The target was a Dabb family protein from a Saprospiraceae bacterium.

Target sequence: MNRRLFNSLGFTSLLAPMTGFNISLESKDPKQMKDIFIHHVFVWLKNPESESDLSQLIEGLQGLTKIKSIKSYHLGVPAATKRDVIDATYAVSWLTIFANSADEQAYQIDQIHLDFIKNYKHLWSKIVVYDSIDHE

Starting minibinder sequence: EIYEVEIDVEYDDDDEEVEEIAKSVSDEELVKAHKKALGIDKNYSKIVRLGNNSLLIAEEDPSEEYILRLIKKDGKLIGEVFKPIF

Predicted structure:
């Protein structure tokens, strides 16, 4: 038995019948996201090598998180993965999740969103958008 | 792309909020101003007032959407037009 597993078992709460290693890693199937509208945006900069432009775009996108109709979000950059099917040429990945299409429309028209477009539009050269719903 | 269109509507009080001024402007007047500024001769498939100060306009062919946001500028009512891109 590994000494780390022993210490984990000895440290775990006596108030919970946890047996360390297996509960967190093996007790759950992946959760399905359902009844959502996914709005996923990939952004290319006019100046891809500009760290200042990237930082400004990220700042603007972080400001969008105040929009109430957003259920959840992810703001990312290309991962370091390399395969023929991976397009890593974008600068930023902006993933937003809504309860439905009406909430995404509310996001589109939100004054915060319109101000973002007005103030940051000069930064990007290309945008690709994937909107998706449950497959059912 | 962002551009501006003049709305042919006057208001008396520079302190009045744009949302209150916008209540006196019909959706038809907003659409008319947008068409005039762009030279658009197209049918709209969807026209939706979004609160008092914004209008969603959907063109039928090609299928495109615009958001028109009303602002006050230099004593005039101005429509800021946004093409949906995010």
């Amino acid at each position: 038995m590994n000494r780390r597993l022993f210490n984990s078992l000895g440290f775990t709460s006596l108030l919970a019948p946890m047996t360390g290693f297996n509960i967190s890693l093996e007790s759950k199937d992946p959760k399905q996201m359902k009844d959502i509208f996914i709005h996923h945006v990939f952004v290319w900069l006019k100046n891809p090598e500009s760290e200042s432009d990237l930082s400004q775009l990220i700042e603007g996108l972080q400001g969008l998180t105040k929009i109430k109709s957003i259920k959840s979000y992810h703001l990312g950059v290309p991962a370091a993965t390399k395969r023929d099917v991976i397009d890593a040429t974008y600068a930023v990945s902006w993933l937003t999740i809504f309860a439905n299409s009406a909430d995404e429309q509310a996001y589109q028209i939100d004054q915060i969103h319109l101000d973002f477009i007005k103030n940051y539009k000069h930064l990007w050269s290309k945008i690709v958008v994937y909107d998706s719903i449950d497959h059912e | 792309e962002i551009y501006e269109v003049e709305i042919d509507v006057e208001y008396d009080d520079d302190d009045e909020e744009v949302e209150e001024i916008a209540k006196s402007v019909s959706d038809e007047e907003l659409v008319k101003a947008h068409k005039k500024a762009l030279g658009i001769d197209k049918n709209y498939s969807k026209i939706v007032r979004l609160g008092n100060n914004s209008l969603l306009i959907a063109e039928e062919d090609p299928s495109e959407e615009y958001i028109l946001r009303l602002i006050k500028k230099d004593g005039k009512l101005i429509g800021e037009v946004f093409k949906p891109i995010f």

All structures and binding outcomes described here were computed, and none was measured.

## Variant 1: Lys46 and Phe86

With lysine 46 to proline in strand 2 and phenylalanine 86 to leucine at the C-terminus, the binder was predicted to bind less tightly than the starting design, the current lead. Neither could be placed reliably on the target, so there were no contacts to compare. On general grounds, proline may have disturbed the strand, and leucine offered less nonpolar surface than phenylalanine.

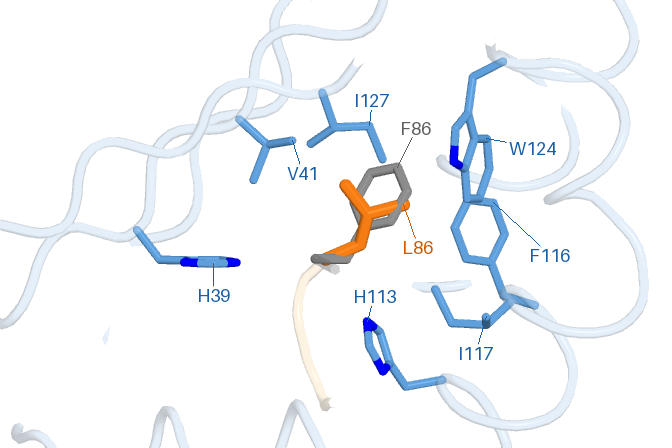
Phenylalanine 86 to leucine, with the old side chain gray, the new one orange, and target residues including His39, Phe116 and Trp124 blue. In every panel, a dashed line is a polar contact in that particular model; a bond that most other predictions lack is treated as absent in the text.

## Variant 2: Lys46 and Arg69

Computationally, the binder carrying lysine 46 to arginine and arginine 69 to phenylalanine bound unfavorably compared with the current lead. The first mutation kept a positive charge, while the second replaced one on strand 4 with an aromatic ring. No dependable binding mode emerged to explain the loss.

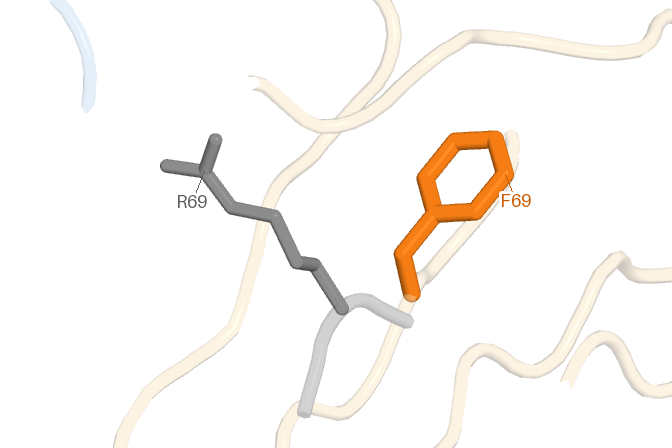
Arginine 69 to phenylalanine, with no target residue near enough to draw.

## Variant 3: Ile2

When the isoleucine 2 to valine variant was set against the current lead, its predicted binding was about the same. Ile2, in the binder's N-terminal loop, had no reliable contacts, whereas Val2 rested against the target's helical residues Ile117 and Lys121. That packing brought no clear advantage, and the mutation was not kept.

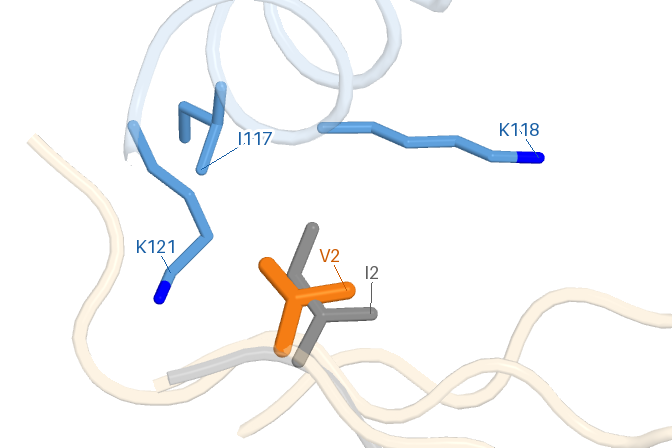
Isoleucine 2 to valine, beside target Ile117, Lys118 and Lys121.

## Variant 4: Glu1

According to the prediction, glutamate 1 to arginine made the binder worse at holding the target. This reversed the side-chain charge at the N-terminus, but with the binder's placement uncertain before and after, the loss could not be tied to a particular repulsion.

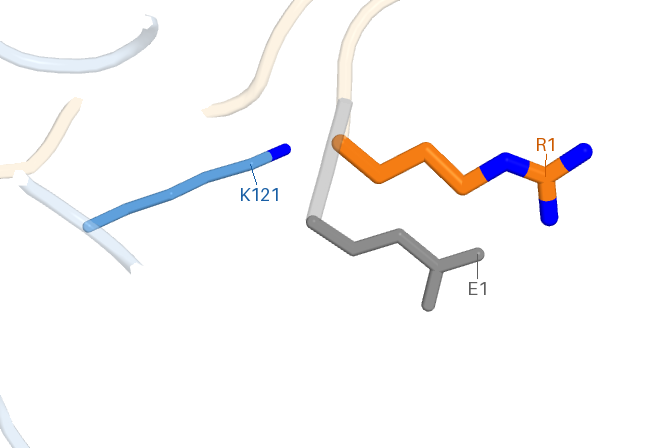
Glutamate 1 to arginine, with target Lys121.

## Variant 5: Leu56 and Phe82

By the model's reckoning, the variant with leucine 56 to serine and phenylalanine 82 to isoleucine was a weaker binder than the current lead. The mutations removed hydrophobic bulk from strands 3 and 5, respectively. That may have cost some packing, though there was no trustworthy complex in which to check.

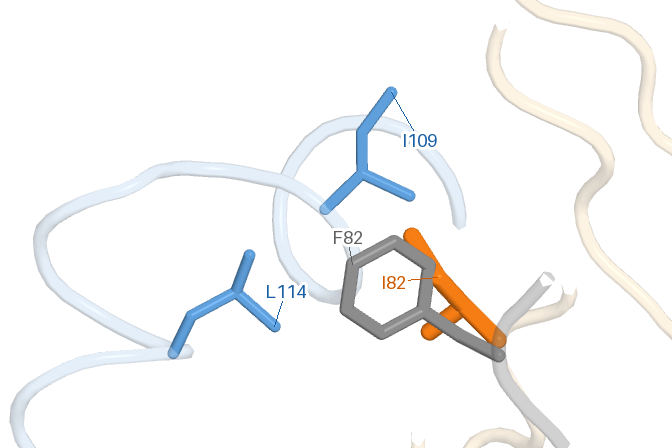
Phenylalanine 82 to isoleucine, with target Ile109 and Leu114.

## Variant 6: Glu1 and Glu80

With glutamate 1 to leucine and glutamate 80 to arginine, the modelled binder appeared to hold the target less tightly. Replacing these acidic residues, at the N-terminus and on strand 5, shifted the net charge in the positive direction but left the docking unresolved.

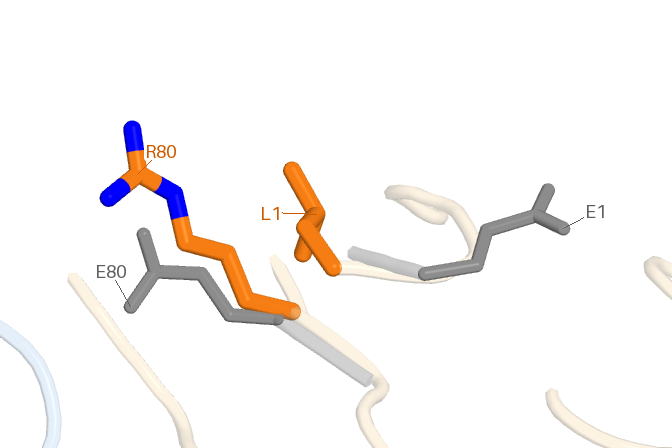
Glutamate 80 to arginine and glutamate 1 to leucine, with no target residue within drawing distance.

## Variant 7: Ile2 and Ile85

Computationally, the binder carrying isoleucine 2 to glutamine and isoleucine 85 to phenylalanine compared unfavorably with the current lead. One terminal loop became more polar and the other gained an aromatic ring. The interface remained too uncertain to show which mattered.

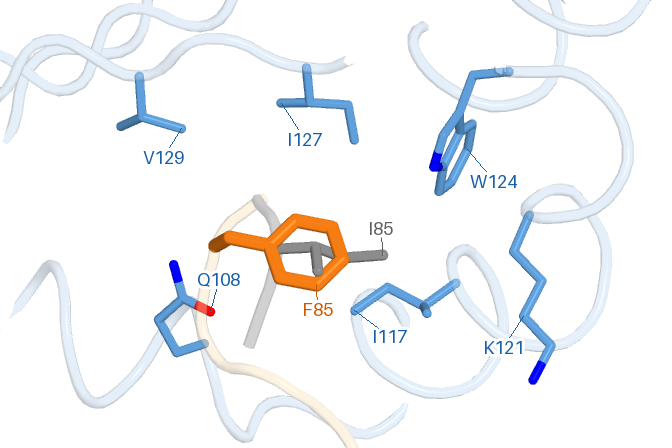
Isoleucine 85 to phenylalanine, with target residues including Ile117, Trp124 and Ile127.

## Variant 8: Lys46 and Leu56

Set against the current lead, the variant with lysine 46 to arginine and leucine 56 to isoleucine showed inferior predicted binding. Both strand mutations were conservative, preserving charge in one case and hydrophobicity in the other. There were again no reliable contacts to account for the result.

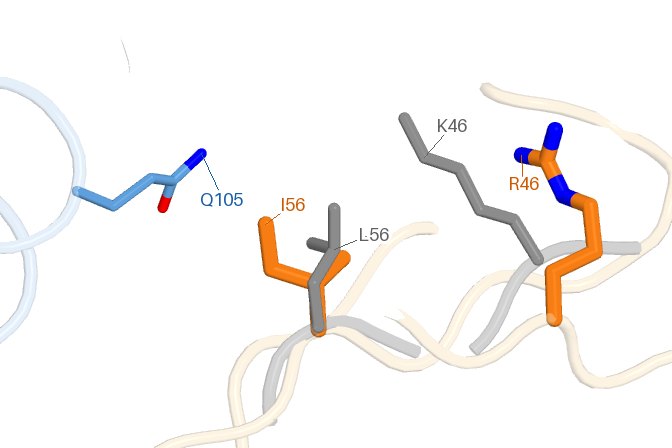
Leucine 56 to isoleucine and lysine 46 to arginine, with target Gln105.

## Variant 9: Ile67 and Arg69

According to the prediction, isoleucine 67 to phenylalanine plus arginine 69 to glutamine weakened the binder's hold. Strand 4 gained a bulkier hydrophobic residue and lost a positive charge. With no settled binding mode and both mutations made together, neither could be blamed individually.

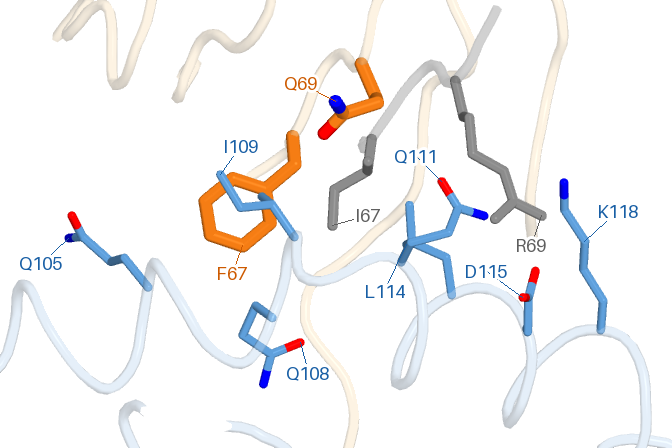
Isoleucine 67 to phenylalanine and arginine 69 to glutamine, with target residues including Ile109, Gln111, Leu114 and Lys118.

## Variant 10: Arg69 and Phe82

The model rated the variant with arginine 69 to isoleucine and phenylalanine 82 to methionine a weaker binder than the current lead. A branched hydrophobic side chain on strand 4 and a flexible one on strand 5 produced no well-defined interface, and the starting design remained the current lead.

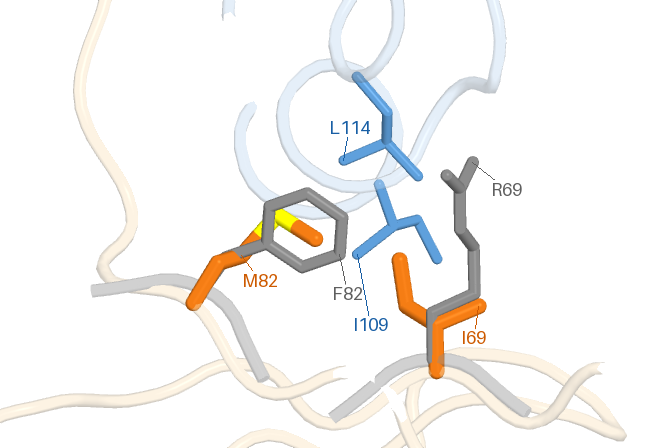
Arginine 69 to isoleucine and phenylalanine 82 to methionine, with target Ile109 and Leu114.

## Variant 11: Leu50

With leucine 50 to lysine, the binder was predicted to bind far more tightly, and this variant became the current lead. The Leu50 design had no dependable position on the target. Lys50, on strand 2, now packed against target Ile109 and Asp110 and formed a salt bridge with the latter, a loop residue between helical segments.

Lysine plausibly suited this spot because its hydrocarbon stem could lie along the isoleucine while its charged tip reached the aspartate. Leucine could have supplied only the nonpolar part. Since the mutation was made alone, the gain belonged to it, and the charge pair probably helped select one orientation of the binder.

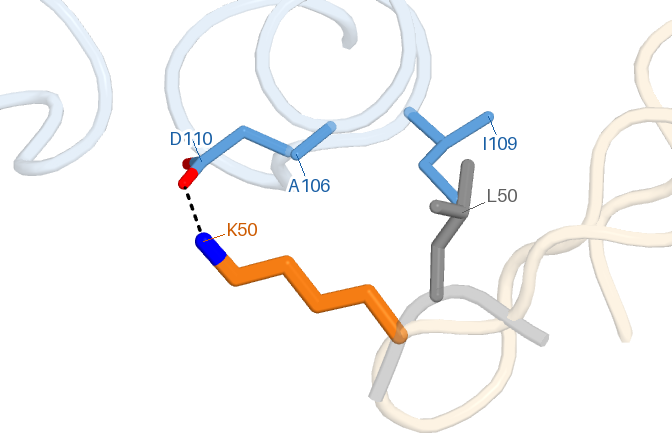
Leucine 50 to lysine, with target Ala106, Ile109 and Asp110.

## Variant 12: Val48 and Arg69

Computationally, the binder carrying valine 48 to methionine and arginine 69 to glutamine bound favorably compared with the current lead, and both mutations were carried forward. On strand 2, Val48 had touched target Gln105 and Ile109. The longer Met48 kept those contacts and also reached target Ala102 and Ala106.

Meanwhile, the binder's Arg69 had sat near target Lys118, putting like charges together. Neutral Gln69 removed that pairing and hydrogen-bonded to target Gln111. Either the broader packing or the better polar match could have helped. The same glutamine had been part of unsuccessful variant 9, but with a different partner mutation and without Lys50.

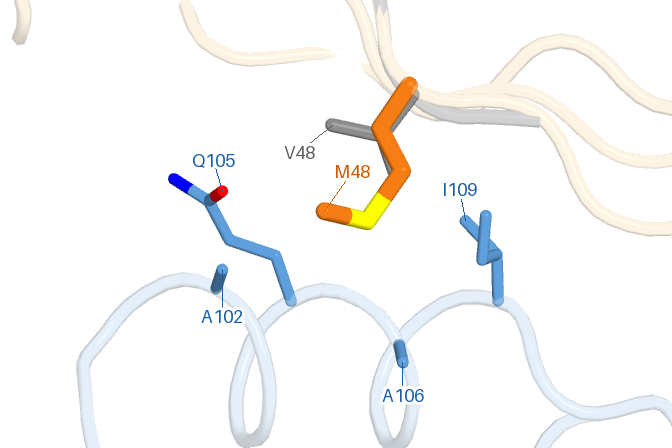
Valine 48 to methionine, with target Ala102, Gln105, Ala106 and Ile109.

## Variant 13: Ile57

When the isoleucine 57 to asparagine variant was set against the current lead, its computed binding was far inferior. Ile57, on strand 3, had only grazed target Gln105, yet with Asn57 the binder could no longer be placed reliably. So slight a contact hardly explained so large a loss. Asparagine is polar and a poorer strand former than isoleucine, so it may have unsettled the sheet that presented the binding residues.

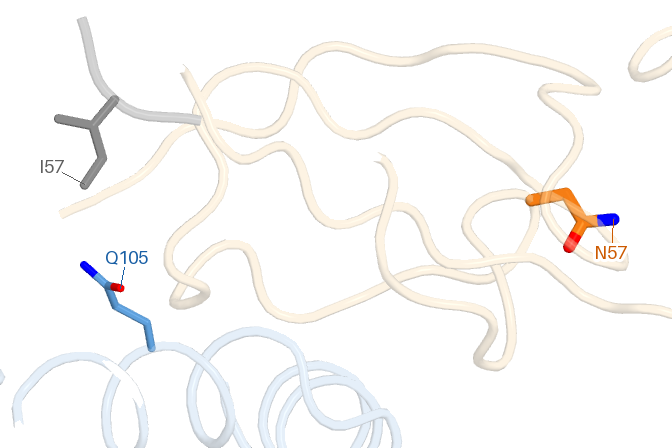
Isoleucine 57 to asparagine, with target Gln105.

## Variant 14: Arg49 and Lys50

According to the prediction, arginine 49 to lysine together with lysine 50 to leucine made the binder much worse at holding the target. Arg49 had merely brushed target Ile109, whereas Lys50 had supplied both packing and the salt bridge to target Asp110. After these strand 2 mutations, the defined binding mode was gone. Given variant 11, the return to Leu50 was the likelier cause, although a contribution from Lys49 could not be excluded.

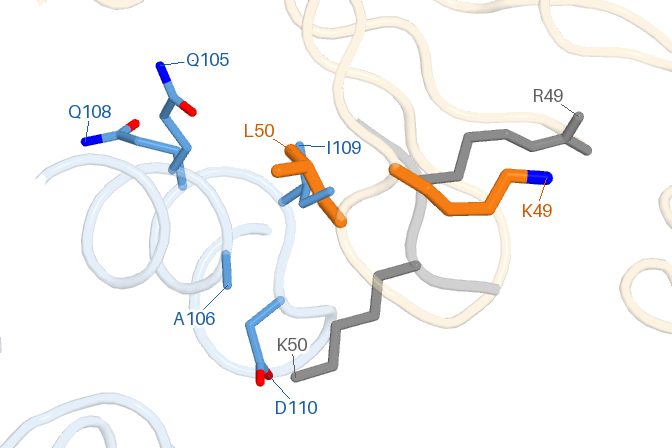
Lysine 50 to leucine and arginine 49 to lysine, with target residues including Ile109 and Asp110.

## Variant 15: Met48 and Arg49

By the model's reckoning, the variant with methionine 48 to leucine and arginine 49 to isoleucine was a weaker binder than the current lead. Leu48 retained methionine's contacts with target Gln105, Ala106 and Ile109 but no longer reached Ala102. Ile49, like the arginine before it, made only glancing contact with target Ile109. These small differences did not clearly explain the loss, which might instead have reflected the removal of charge at position 49.

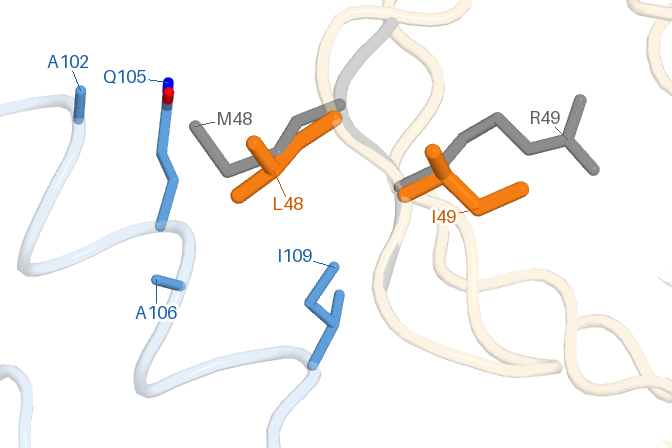
Methionine 48 to leucine and arginine 49 to isoleucine, with target Ala102, Gln105, Ala106 and Ile109.

## Variant 16: His34 and Met48

With histidine 34 to glutamine and methionine 48 to valine, the binder was predicted to bind more tightly than the current lead, and both mutations were kept. Position 34, in the binder's second helix, made no consistent target contact as either residue. Val48 still packed against target Gln105 and Ile109 but gave up Ala102 and Ala106.

The contacts did not explain this gain. Gln34 may have acted through the binder's fold, or valine may have suited the strand better. Either way, methionine's extra reach was dispensable here, which suggested, without proving it, that Gln69 had been the useful part of variant 12.

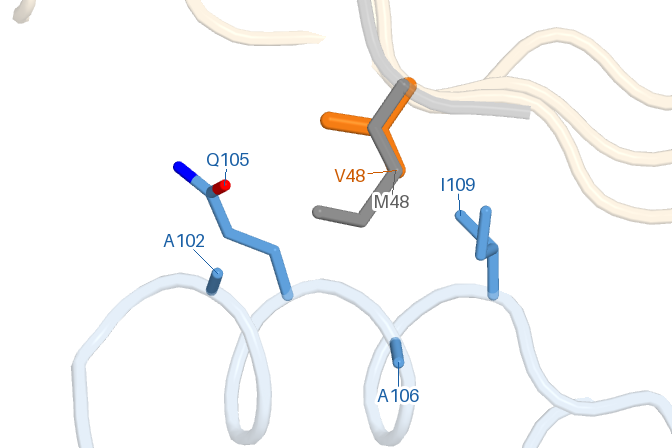
Methionine 48 to valine, with target Ala102, Gln105, Ala106 and Ile109.

## The best design and what the target favored

Variant 16 was the best overall, with a confidently modelled interface and far better predicted binding than the start. Its net mutations were histidine 34 to glutamine, leucine 50 to lysine and arginine 69 to glutamine.

Final sequence: EIYEVEIDVEYDDDDEEVEEIAKSVSDEELVKAQKKALGIDKNYSKIVRKGNNSLLIAEEDPSEEYILQLIKKDGKLIGEVFKPIF

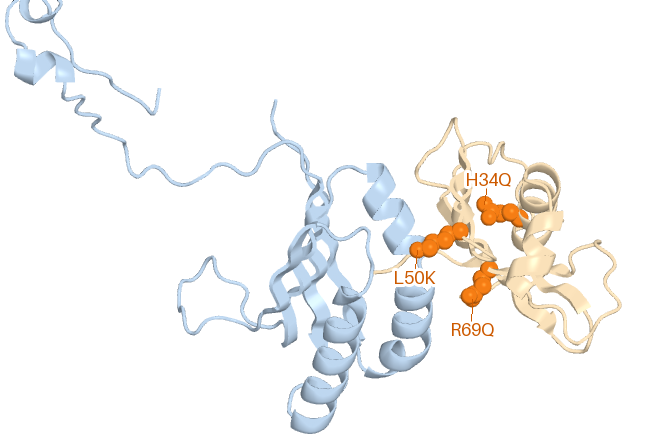
The whole final complex, with the target pale blue, the binder pale orange, and side chains that differ from the start as orange spheres.

Most clearly, the predictions favored lysine at binder position 50, pairing with target Asp110 while lying against Ile109. Nearby, the modelled interface used neutral amides. The binder's Gln69 hydrogen-bonded to target Gln111 and Lys118, and its Asn53 hydrogen-bonded to target Gln111 and the backbone of Ile109.

Nonpolar binder side chains covered the target's helical surface: Val48 on Gln105 and Ile109, Leu55 on Gln105, Ile67 on Ile109 and Leu114, Phe82 on Leu114, and Ile85 on Ile117. The binder's Phe86 sat in a hydrophobic pocket lined by target Val41, Val43, Leu61, Trp94, Phe116, Ile117, Trp124 and Ile127, while its backbone hydrogen-bonded to target His39, Gln108 and His113. The case for a large aromatic there, and for those other nonpolar residues, rested on the modelled structure, since none was mutated alone.

The predictions argued against leucine at binder position 50, against asparagine in place of Ile57 despite its minimal contact, and, more tentatively, against a positive charge at position 69 beside target Lys118. They favored a hydrophobic sheet face and a terminal aromatic anchor, with amides toward the target's Gln111 and a lysine toward its Asp110.